# Mutating a minibinder against GlcNAc-PI de-N-acetylase

The target was GlcNAc-PI de-N-acetylase from the Patescibacteria group.

Target sequence: MMIELKLDKNKSAAVIVAHPDDETIWMGGTIARNKDISWMVFVLCRESDPNRMPKFRKIMSDYYNVEGVICDLEDEGIMTVAESVPEIKSIIKKRLPNKKFDYIFTHGPKGDYGHPRHIGVHNAVRDMFSQEKANLKSIFYFAYQRELNIRKAIPDKTADFYVELSKDEWKAKRDVIKNLYGFSKMSFENISCSAIETFNN

Starting binder: QPYYDPDYPYYDPNNPAYEEYAPFWRFMRGPDDPDLELLEEFIDLLIDADLIDDDDDDLIDAIIDLYIERLRQ

Backbone model:
Amino acid sequence: MMIELKLDKNKSAAVIVAHPDDETIWMGGTIARNKDISWMVFVLCRESDPNRMPKFRKIMSDYYNVEGVICDLEDEGIMTVAESVPEIKSIIKKRLPNKKFDYIFTHGPKGDYGHPRHIGVHNAVRDMFSQEKANLKSIFYFAYQRELNIRKAIPDKTADFYVELSKDEWKAKRDVIKNLYGFSKMSFENISCSAIETFNN
Amino acid sequence: QPYYDPDYPYYDPNNPAYEEYAPFWRFMRGPDDPDLELLEEFIDLLIDADLIDDDDDDLIDAIIDLYIERLRQ
Repeated sequence: MMIELKLDKNKSAAVIVAHPDDETIWMGGTIARNKDISWMVFVLCRESDPNRMPKFRKIMSDYYNVEGVICDLEDEGIMTVAESVPEIKSIIKKRLPNKKFDYIFTHGPKGDYGHPRHIGVHNAVRDMFSQEKANLKSIFYFAYQRELNIRKAIPDKTADFYVELSKDEWKAKRDVIKNLYGFSKMSFENISCSAIETFNN
Repeated sequence: QPYYDPDYPYYDPNNPAYEEYAPFWRFMRGPDDPDLELLEEFIDLLIDADLIDDDDDDLIDAIIDLYIERLRQ
């Protein structure tokens, strides 16, 4: 049975994800709802993407009103997951602000729907932060799985935690994906935006 | 550049990580599904005709869910 996710007020959180859109697809409602959290969204890939990068910046500043960092980890399928992990750790050490976060959110161990960069980010964050025990309240991992018959990710109903979005919150999340990031209504990115956001601890 | 396409990143069997990435690319590209393409065209037709709103996510998801349920049978 899933427990409703409750974050303590006036805490800090880092959302560490592979791509600009992951922060919204997997947890956009959770970010938008918890305005008394000091959020940082930290994205590993696509700083050099002339379409996605400016949209990410504007969404962080204008829609979420949170701090956003974007980096340029290779996203062309050249590095294996194992090769990517030390590079991801190096980027996080160099670019993530040196402050304590109360919460960390990142990809699940299966990369949500199997994306190797999501798996690499999961592995790096798990290694870096599960061994740092001082003052971190929790690490939350996205809990999603593949739909078998179409290109879509769906919530894992066996997850530890959930956030149920209102119709307005769900619409707002999909509007970010469609109208601000510019994905089509039938895109993987849009149809995978669920009205329920799910996490494992 | 095809490497910057957010929907379908470049897929090259000569990449050193090909064997690791191939199952992921098969999921993301999949075989063409002519029924899914027709479903998308049908939804677009309904929107263009003002029969449904393009922002009615409940209805669009319900149509997709019925289609998925039919595929499972």

All structures and outcomes here came from computation, not measurement.

## P6F/D7N/F24N/F27W

With P6F/D7N/F24N/F27W, the binder was predicted to bind less avidly than the start. Its helix 1 residues Phe24 and Phe27 had both rested against target Tyr113. Polar Asn24 may have suited that surface poorly, but no reliable pose emerged to check this.

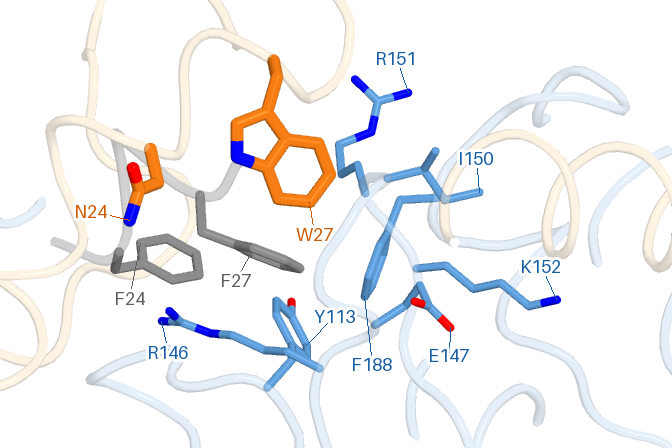
F27W and F24N overlaid on the earlier pose near target Tyr113 and Arg151, with old side chains gray, new ones orange and target residues blue. These views use one predicted model apiece and draw its polar contacts as dashes; the discussion ignores those that don't recur across predictions.

## Y4F/D32A/L36S/I43V

The Y4F/D32A/L36S/I43V variant was expected to bind more avidly and became the current lead. In helix 2, Val43 touched target Lys185 as well as Met186, while loop residue 4 left target Asp49. Binder Asp7 no longer sat near target Glu189, possibly easing repulsion, though no single mutation could be credited.

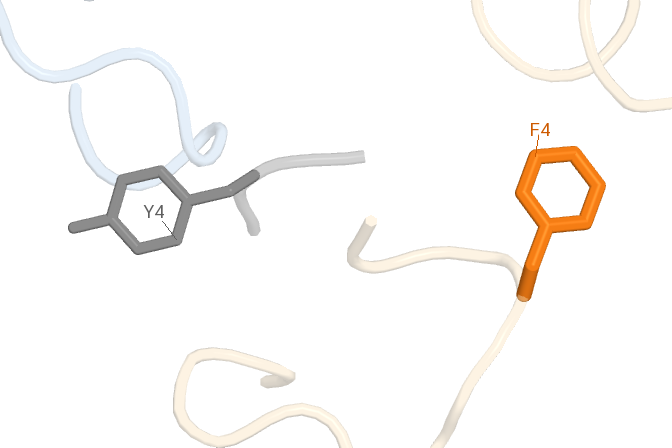
Y4F, with the old binder overlaid on the new pose and no target residue close enough to draw.

## A17K/F27I/I47L/D57R

For A17K/F27I/I47L/D57R, the model expected binding to fall sharply and found no dependable pose. In helix 3, Asp57 had formed salt bridges with target Arg174 and Lys178. Arginine would plausibly be repelled there, although three nonpolar contact residues changed too.

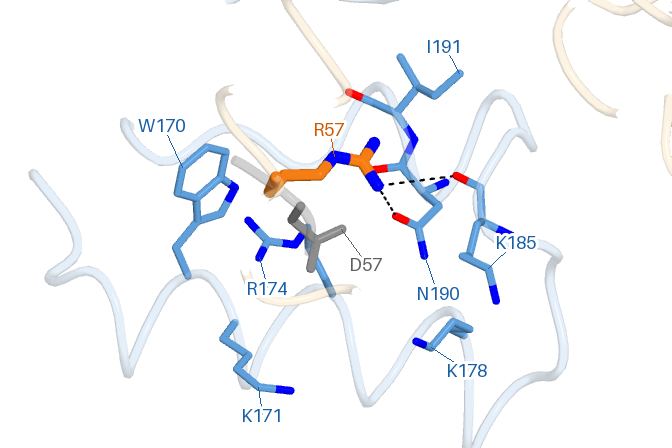
D57R beside target Trp170, Arg174 and Lys178.

## M28F/E40W

In the M28F/E40W variant, the binder's predicted hold was far weaker. Met28 in helix 1 had nestled against target Tyr113, Arg151 and Phe188, and Glu40 in helix 2 against target Met186. The bulky rings may not have fitted, but their placement was uncertain.

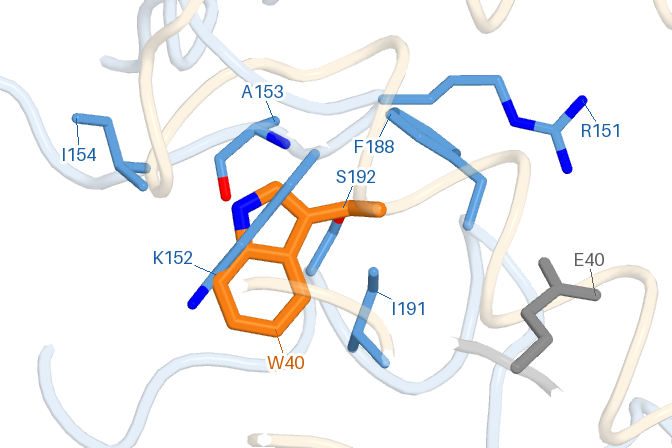
E40W overlaid on the earlier pose near target Arg151, Phe188 and Ile191.

## F24Y/M28Y/D56R/D57Y

Under F24Y/M28Y/D56R/D57Y, predicted affinity held about steady, so the current lead stayed. The pose shifted, and binder positions 24 and 28 lost their contacts. Tyr57 gave up the salt bridges but lay against target Trp170 and hydrogen-bonded to target Asp175. New bridges from binder Asp54 and Asp55 to target lysines may have compensated.

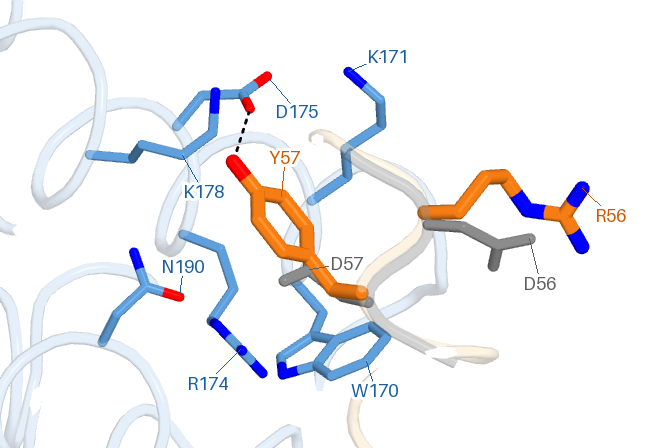
D57Y and D56R near target Trp170, Arg174 and Asp175.

## Y21W/P23F/L39W/D65E

In this model, Y21W/P23F/L39W/D65E appeared to leave the binder far worse at binding, with no trustworthy pose. Tyr21 in helix 1 had hydrogen-bonded to target Arg117 and nearby backbone, while Leu39 in helix 2 had touched target Met186. Losing the tyrosine hydroxyl or adding three large side chains could have spoiled the fit.

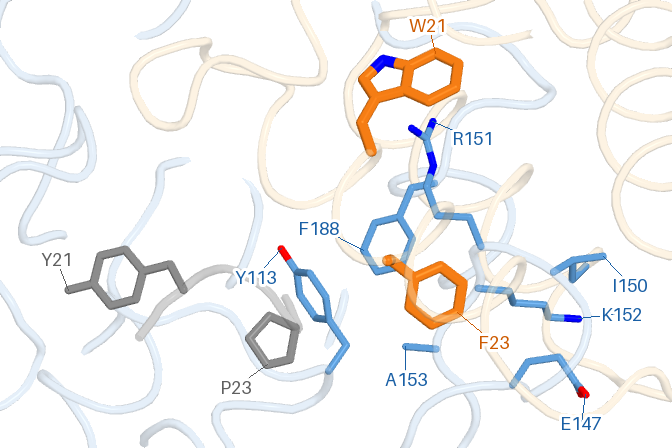
Y21W and P23F overlaid on the earlier pose near target Tyr113, Arg151 and Phe188.

## Y10S/A17F/E20K/F24M

With Y10S/A17F/E20K/F24M, the binder was expected to bind less avidly than the current lead. The pose moved: binder positions 10, 17 and 20 let go of the target stretch from Glu76 to Val81, and Met24 kept only target Pro116. Gains elsewhere apparently did not repay those losses.

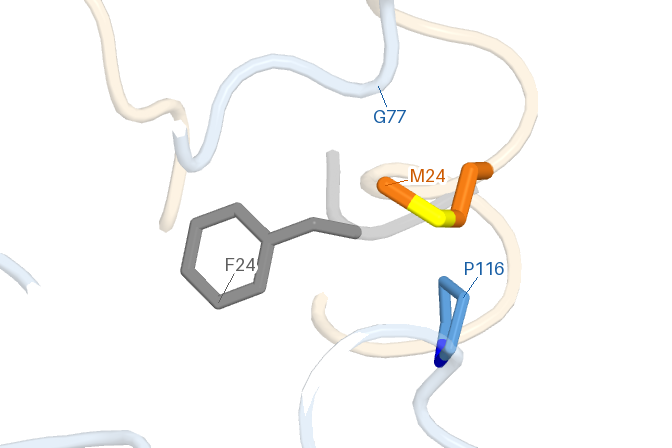
F24M near target Gly77 and Pro116, with the old binder overlaid on the new pose.

## Q1M/P2S/D58E/D61E

The Q1M/P2S/D58E/D61E variant was predicted to bind more avidly and became the current lead. In helix 3, Glu58 kept the salt bridge to target Lys167, while Glu61 bridged target Lys152 as well as Arg174. Glutamate carries aspartate's charge one carbon farther, which may have suited these basic residues. Binder Asp33 also gained a bridge to target Arg151; the two N-terminal replacements made no lasting contact.

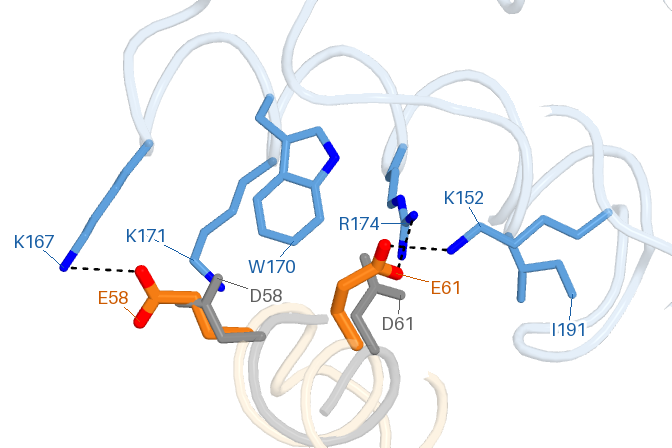
D61E and D58E among target Lys152, Lys167, Trp170 and Arg174.

## D33T/I68P

For D33T/I68P, the model expected binding to fall steeply, and the pose was unresolved. Thr33 removed the charge that had paired helix 2 with target Arg151. Binder Ile68 had leaned on target Glu147 and Ile150, and proline, lacking a backbone hydrogen-bond donor, may have distorted helix 3.

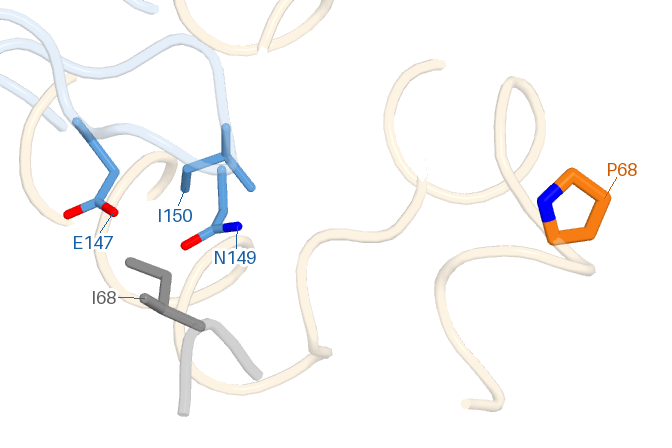
I68P overlaid on the earlier pose near target Glu147, Asn149 and Ile150.

## F4L/P9L/E37M/D56E

In the F4L/P9L/E37M/D56E variant, the binder's modelled hold was weaker. These three loop positions and one helix 2 position had at most grazed the target, so their own contacts did not explain the result. The bridge from binder Asp33 to target Arg151 disappeared, suggesting an indirect effect.

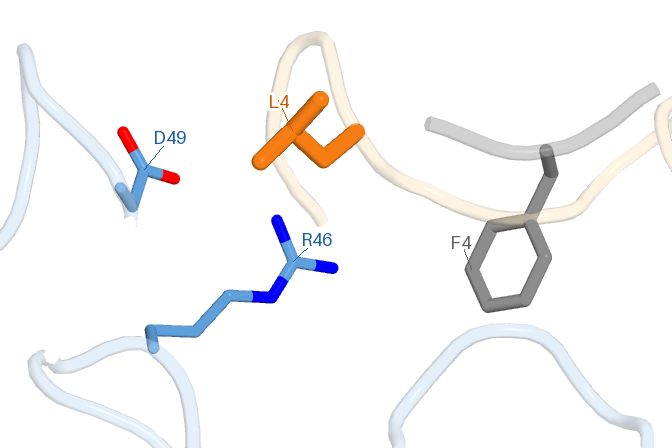
F4L near target Arg46 and Asp49, with the old binder overlaid on the new pose.

## F27W/D35N

Under F27W/D35N, predicted affinity went up, and this design became the current lead. Binder Trp27 kept phenylalanine's packing partners, added target Lys152 and hydrogen-bonded to the backbone of target Glu147. In helix 2, Asn35 bonded to the backbone of target Asn149. Both new side chains can donate hydrogen bonds, unlike their predecessors, so either could have helped. The first design also carried F27W, suggesting that its loss arose from the accompanying mutations or the different background.

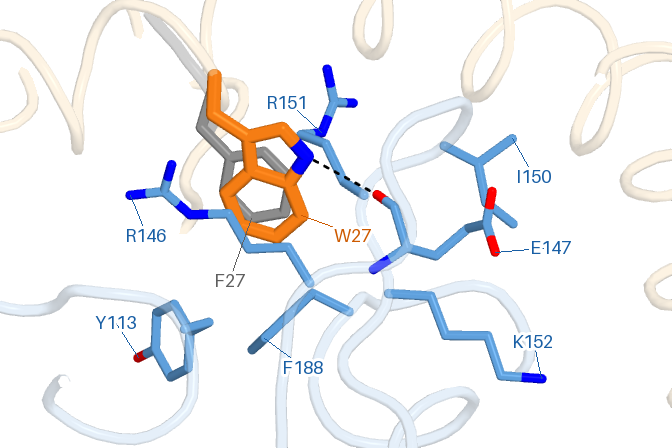
F27W among target Tyr113, Glu147, Arg151, Lys152 and Phe188.

## F24L/D33G

In this model, F24L/D33G appeared to improve binding, and the design became the current lead. Binder Leu24 retained only target Tyr113 and His115, and Gly33 lost the bridge to target Arg151, so these contacts did not explain the gain. Resettling nearby may have helped: binder Ala17 gained a backbone hydrogen bond with target Gly77, and binder Tyr21 reached target His115.

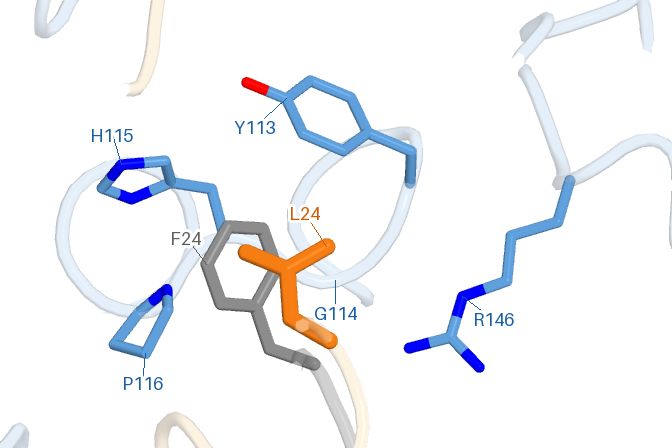
F24L beside target Tyr113, His115 and Pro116.

## N15R/E20L/E61R/Y67H

With N15R/E20L/E61R/Y67H, the binder was predicted to bind far less avidly and could not be placed reliably. Its Asn15 and Glu20 had hydrogen-bonded to the target backbone at Glu76 and Val81, and its Tyr67 had touched target Ile150. Besides disturbing these, the design reversed the charge at position 61, probably repelling target Lys152 and Arg174.

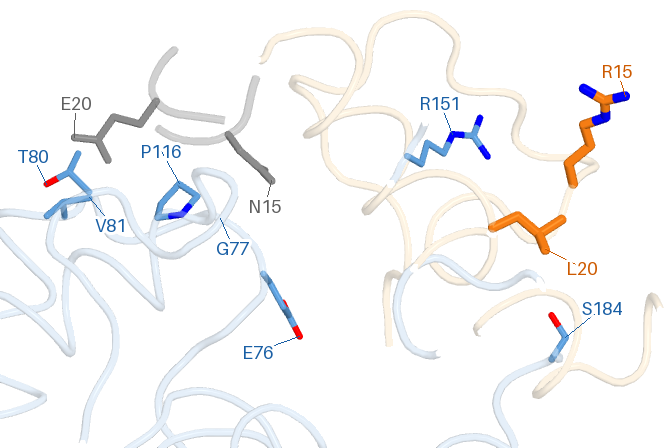
E20L and N15R overlaid on the earlier pose near target Glu76, Thr80 and Val81.

## P9L/E61W

The P9L/E61W variant was expected to bind far less avidly than the current lead, and its pose was uncertain. Binder loop residue Pro9 had touched target Glu76. Tryptophan could not make the two salt bridges of binder Glu61, a plausible cause, although P9L had also appeared in an earlier losing design.

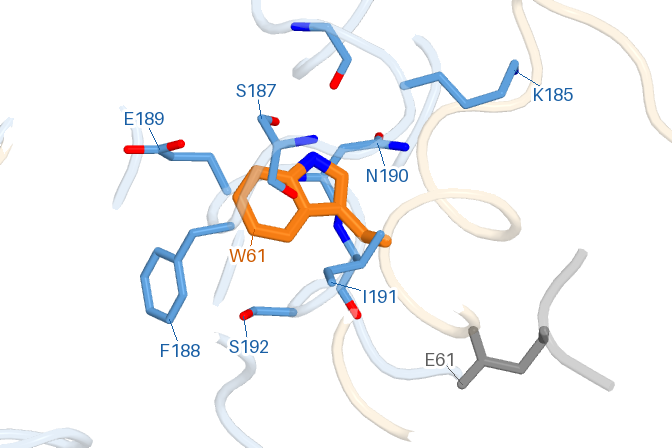
E61W overlaid on the earlier pose near target Lys185, Phe188 and Ile191.

## Y10F/Y21E/A32F/D55E

For Y10F/Y21E/A32F/D55E, the model expected binding to drop greatly and offered no convincing pose. Binder Tyr21 had covered target Gly77, His115 and Pro116, packing that glutamate would probably lose. Binder Phe32 may have crowded target Ile150 and Arg151, where alanine had fitted. The milder loop mutations at 10 and 55 could also have contributed.

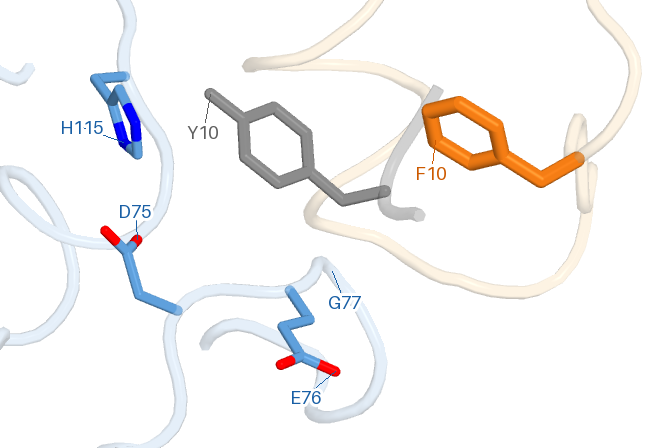
Y10F overlaid on the earlier pose near target Asp75, Glu76 and Gly77.

## The final design

The best design carried Q1M/P2S/Y4F/F24L/F27W/D32A/D33G/D35N/L36S/I43V/D58E/D61E. It was predicted to bind far better than the start, with a confidently modelled interface.

Final binder: MSYFDPDYPYYDPNNPAYEEYAPLWRWMRGPAGPNSELLEEFVDLLIDADLIDDDDDELIEAIIDLYIERLRQ

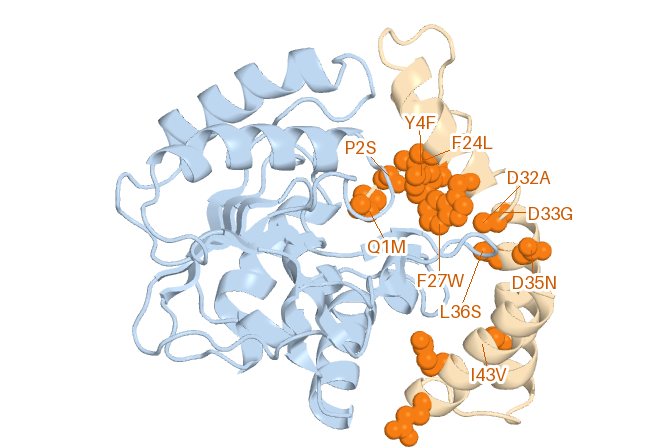
The final complex, with the target pale blue, the binder pale orange and mutated side chains as orange spheres.

## What this target wanted

The predictions favored acidic side chains on helix 3, especially Glu58 and Glu61, facing the target's Lys152, Lys167 and Arg174. On helix 1, they favored aromatic or nonpolar Tyr21, Leu24, Trp27 and Met28 against the target surface around Tyr113, Pro116 and Phe188. Binder Asn15, Glu20 and Asn35 supplied hydrogen bonds to target backbone, while nonpolar Leu39, Val43 and Ile64 covered target Met186.

The predictions disfavored designs with arginine at binder position 57 or 61, proline at 68, a replacement for Tyr21, or bulky rings at 32, 39, 40 or 61. Because every design combined mutations, each of these preferences remained an inference.